The target is the Clp protease ClpB from Pseudomonadota, possibly just one domain of it: MSARERRLDVSGLEPCEPLERTLAAAGELVPGEFLRVLHRREPFPLYPMLEQLGCAWRCQPGSTTSFEVLIWRGDDPVAAAAAADA

The starting design is a 91-residue minibinder: SIEEAERRIRHIIRMYARAKRQLIQEAREKLEEFLAADVPGEEKRRKFRRLLKILRRTINGLRILEKGQAEAIAQVLEELRTGRPSGVRRQ

The site combines a nonpolar patch (Pro15, Cys16, Phe44, Pro45, Pro48, Met49) with charged residues, including Glu14, Glu17, Glu20 and Arg41. The binder's first helix lies along target Phe44, Pro45 and Pro48 and reaches Arg41, while its second meets the glutamates and Met49. Every structure and every effect on binding here is computed, not measured. Each variant is built on, and compared with, the best design so far, which I call the template.

Carrying E26Y and L65F, the complex is predicted to be far less stable than the template's. In the template, binder Glu26 forms a salt bridge with target Arg41, and binder Leu65 rests against target Met49. Tyrosine gives up the charge and phenylalanine may crowd the methionine, but the variant has no reliable placement in which to check either idea.

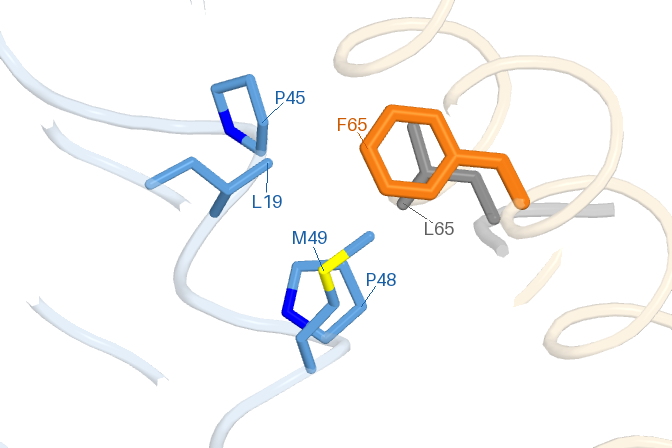
L65F, overlaid on the template's pose near target Pro45, Pro48 and Met49, with the old side chain gray, the new one orange and target residues blue. Throughout, dashed lines are the polar contacts of just the one model drawn; the discussion ignores those that don't recur across predictions.

Next to the template, the R18A, L23I variant is predicted to bind worse. Alanine loses the contact that binder Arg18 makes with target Phe44. Binder Ile23 keeps target Pro45 and adds Cys16, but the second helix loses some packing against target Glu14, Cys16 and Glu20. Either replacement could be responsible.

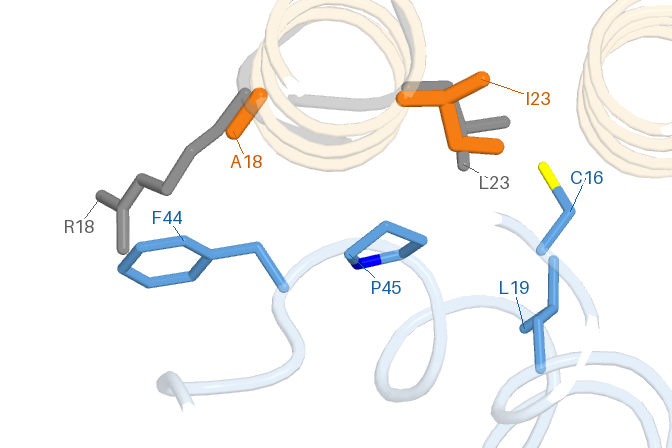
L23I and R18A with target Cys16, Phe44 and Pro45.

The M15L, R84K variant engages the target less strongly in the model. Binder Leu15 sits against target Pro48 just as methionine does, and position 84, in a binder loop, has no lasting contact either way. The contacts don't explain the drop.

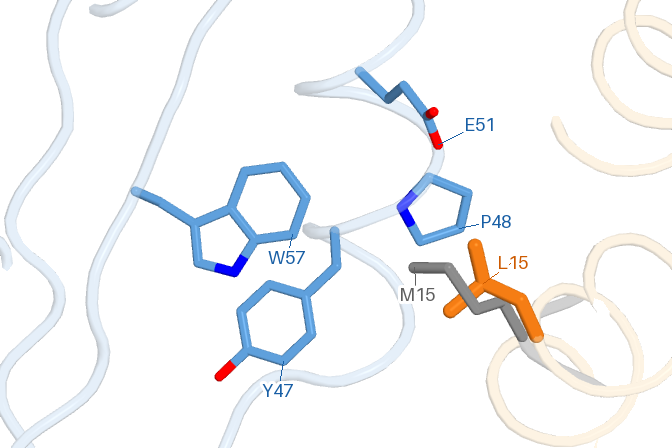
M15L near target Tyr47, Pro48 and Glu51.

For H11K with R57H, we'd expect weaker binding than the template's. Binder Arg57, in the second helix, forms salt bridges with target Glu17 and Glu20. The shorter, mostly neutral histidine still touches Glu17 and hydrogen-bonds to Glu20, but loses both bridges. That seems the likelier cost, since neither histidine nor lysine at binder position 11 holds a contact.

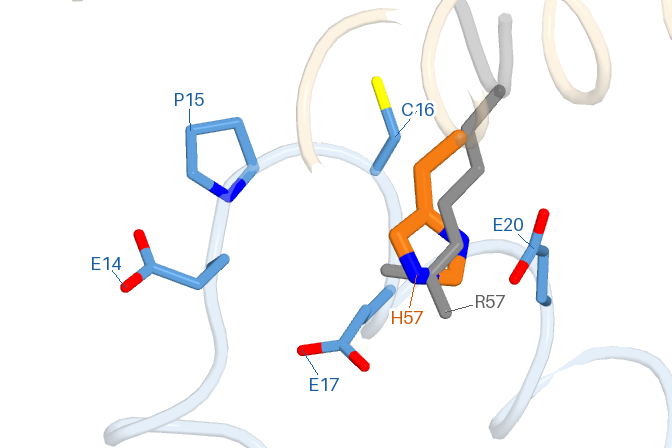
R57H with target Cys16, Glu17 and Glu20.

With M15L and G61F, the modelled complex appears far more stable, and this variant becomes the template. Binder Gly61, in the second helix, only grazes target Met49, whereas phenylalanine reaches Cys16, Leu19, Glu20 and Met49. Binder Leu15 keeps target Pro48, which binder Ala19 now touches too. M15L has already appeared in a variant predicted to be weaker, so I suspect the gain comes from the ring filling a largely nonpolar hollow, though G61F is not tested alone.

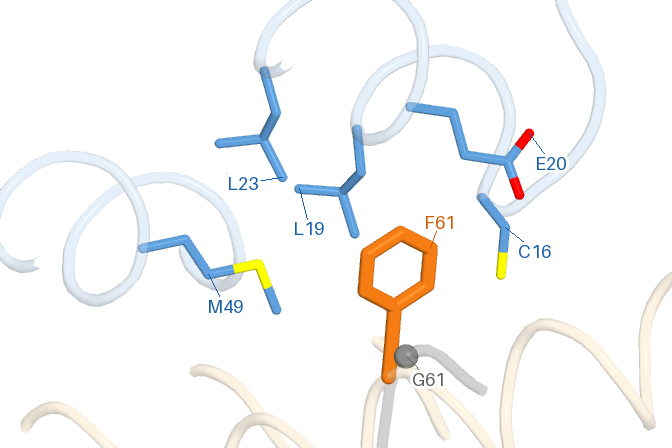
G61F among target Cys16, Leu19, Glu20 and Met49.

Against this new template, the Y16R, F61Y variant is predicted to bind about equally well, and the template stays. Binder Tyr61 keeps the ring's packing and adds a hydrogen bond to target Glu20. Binder Arg16 keeps target Pro48 but loses the hydrogen bond Tyr16 makes to target Gln52. The two changes may offset each other, or both may matter little.

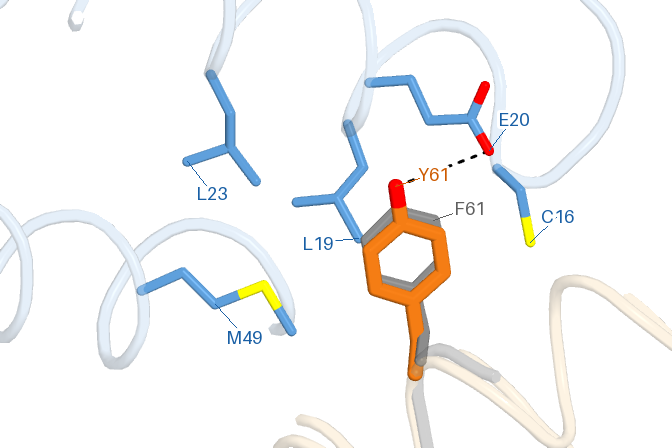
F61Y among target Cys16, Leu19, Glu20 and Met49.

The F48L, A70K variant is computed to engage the target about as strongly as the template. Both positions lie in the binder's second helix and make no persistent target contact before or after, which fits the result. Neither replacement is kept.

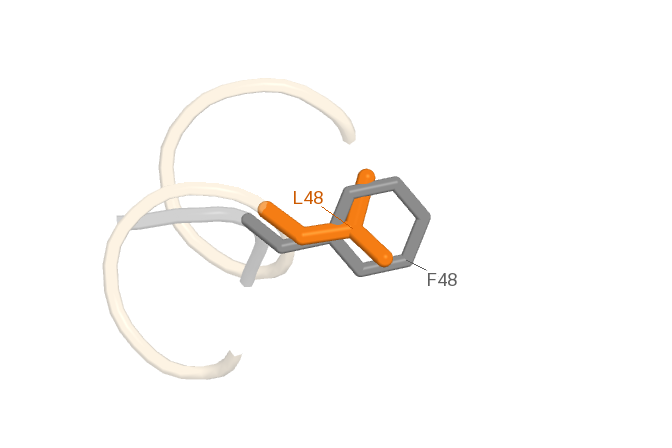
F48L, with no target residue close enough to draw.

For E26Y with R57Y, we'd expect much weaker binding. Binder Tyr26 keeps target Pro15 and finds a hydrogen bond to Glu14, but the salt bridge to Arg41 is gone. Binder Tyr57 touches only target Cys16, giving up the bridges to Glu17 and Glu20. Binder Lys30 and Ile54 also come off target Pro15. Neutral rings seem poor substitutes for these matched charges, though their separate costs are unknown.

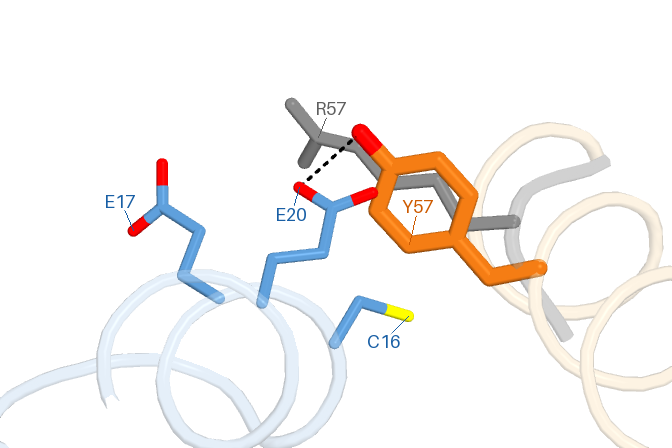
R57Y near target Cys16, Glu17 and Glu20.

Carrying L55F and Q75D, the predicted complex appears about as stable as the template's. Neither second-helix position engages the target, so the added bulk and charge have no evident partner. The template is unchanged.

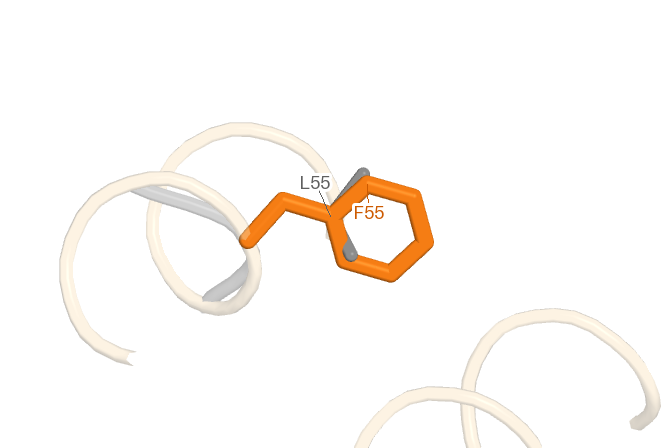
L55F, with no target residue within drawing range.

The H11Y, K53G variant is predicted to bind better, and both replacements carry forward into a new template. In the first helix, binder His11 has no lasting contact, but the longer tyrosine lies against target Glu51 and hydrogen-bonds to it. Binder position 53 contacts the target as neither lysine nor glycine, and binder Arg57 loses its packing on target Glu20 while keeping the salt bridge. The tyrosine is the more obvious explanation, although an indirect effect of the glycine remains possible.

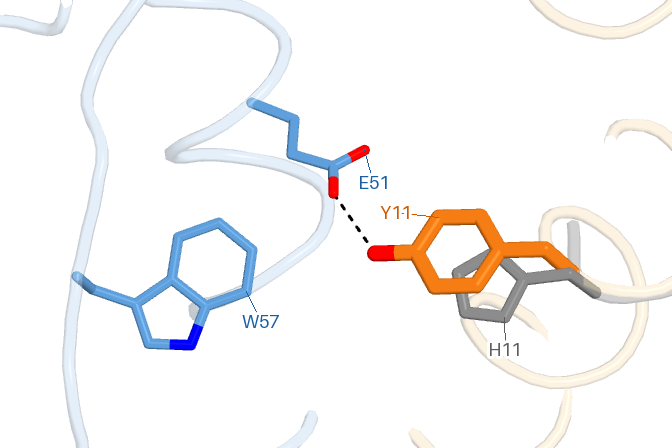
H11Y with target Glu51 and Trp57.

The A19L, G68S variant engages the target far less strongly in the prediction, and no dependable pose emerges. In the template, binder Ala19 sits against target Pro45 and Pro48, and binder Gly68 just brushes target Gln52. Both replacements enlarge a small residue facing the target. My guess is that leucine has no room against the prolines, but serine could contribute.

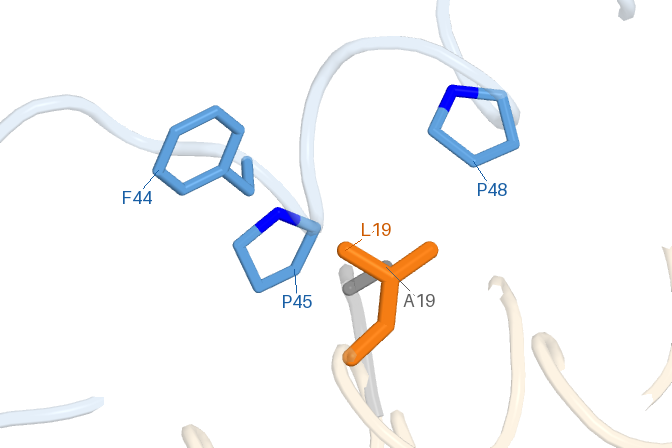
A19L near target Phe44, Pro45 and Pro48.

For L23N with K30R, expected binding is far weaker than the template's. Binder Leu23 normally covers target Pro45, and binder Lys30 leans on target Pro15. Asparagine would put a polar amide against a nonpolar ring, and arginine brings a bulkier charged tip. The model cannot place this variant with confidence, so these are only possible causes.

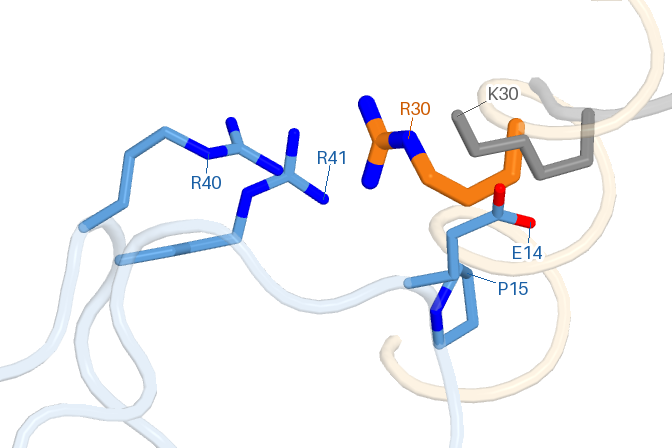
K30R, overlaid on the template's pose near target Glu14, Pro15 and Arg41.

With Q22W and L23S, the computed complex appears much less stable, again without a trustworthy pose. In the template, binder Gln22 lies against target Arg41, Phe44 and Pro45 and hydrogen-bonds to the backbone of Glu42 and Phe44. Tryptophan is unlikely to reproduce that arrangement, since it lacks the amide's paired donor and acceptor. Serine, meanwhile, would leave target Pro45 less covered.

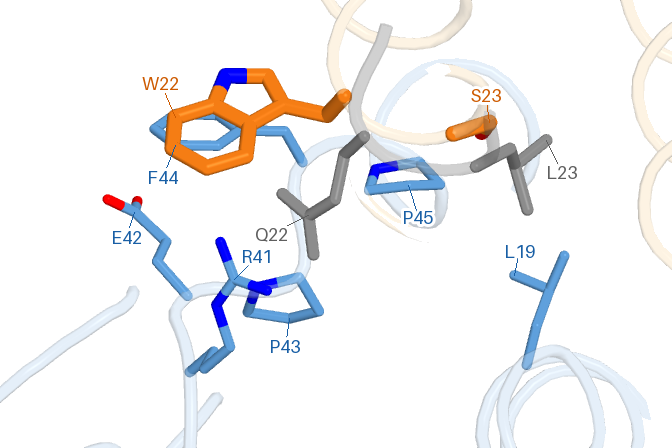
Q22W and L23S near target Arg41, Glu42, Phe44 and Pro45.

Next to the template, the L15V, F61H variant is predicted to bind about equally well and is not adopted. Binder Val15 still meets target Pro48. Binder His61 keeps target Cys16, Leu19 and Glu20, hydrogen-bonding to the glutamate, but loses Met49. Binder Ala19 leaves target Pro48, and binder Tyr11 leaves target Glu51. The new hydrogen bond may compensate, but the result cautions against treating the Tyr11 contact as essential.

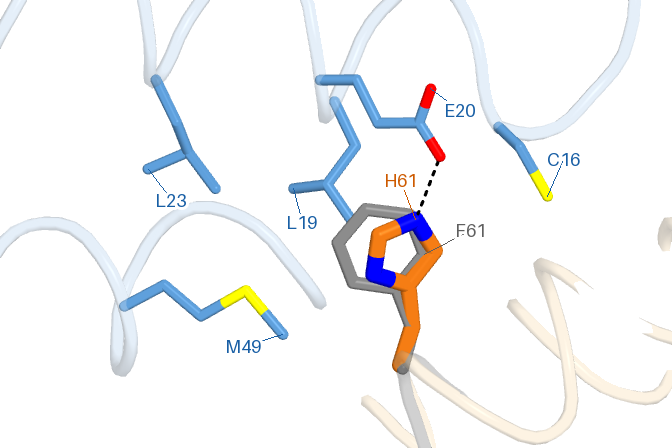
F61H near target Cys16, Leu19, Glu20 and Met49.

The L23M, T58W variant is modelled as engaging the target less strongly. Binder Met23 keeps target Pro45, and binder Trp58 packs against target Cys16, which threonine hardly reaches. However, binder Glu26 loses its packing on target Pro15. The extra bulk may disturb the neighbouring fit, though the contacts don't settle the cause.

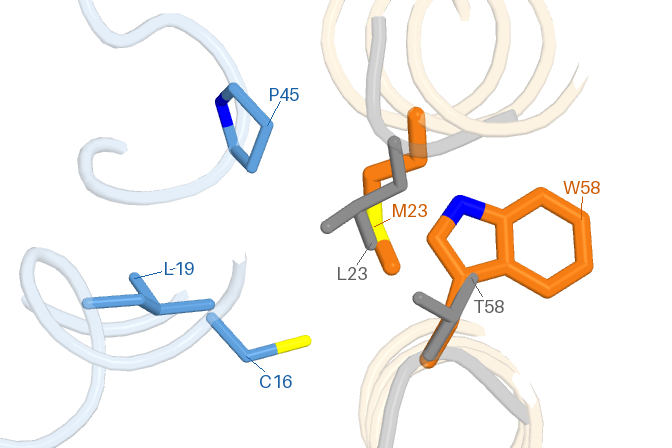
L23M and T58W with target Cys16, Leu19 and Pro45.

For D38E with P85R, we'd expect far weaker binding, and the variant has no convincing placement. Both positions lie in binder loops with no stable target contact in the template, so the contacts offer no explanation.

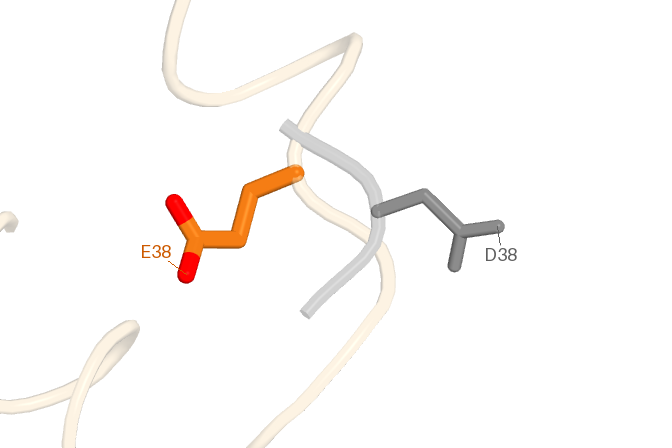
D38E, overlaid on the template's pose, with no target residue near enough to show.

The best design overall carries H11Y, M15L, K53G and G61F. It has a confidently modelled interface and is predicted to bind far better than the start: SIEEAERRIRYIIRLYARAKRQLIQEAREKLEEFLAADVPGEEKRRKFRRLLGILRRTINFLRILEKGQAEAIAQVLEELRTGRPSGVRRQ

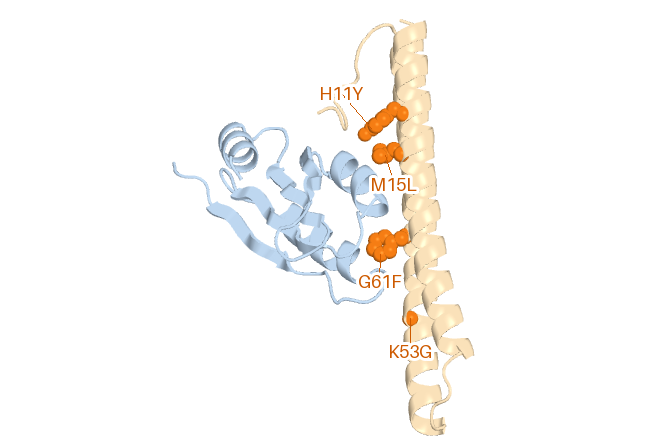
The whole final complex, with the target pale blue, the binder pale orange and side chains that differ from the start as orange spheres.

For this target, the predictions favor a ring at binder position 61, against target Cys16, Leu19 and Glu20. Phenylalanine is retained, and variants with tyrosine or histidine fare about as well. Nearby, binder Ile64 and Leu65 cover target Met49. Along the first helix, they favor a nonpolar side chain at 15 against target Pro48, a small one at 19 between the prolines, glutamine at 22 for the target's backbone, and leucine at 23 over target Pro45. Binder Arg18 covers target Phe44, and Tyr11 is a plausible extra contact with target Glu51.

Around this packing, the predictions favor complementary charges: binder Glu26 and Glu29 for target Arg41, and binder Arg57 for target Glu20. They argue against neutral rings at binder positions 26 and 57, added bulk at 19, 22 or 58, and polar side chains at 23. Replacements away from the interface are not always harmless either. Because all the replacements come in pairs, these preferences for individual positions remain inferences.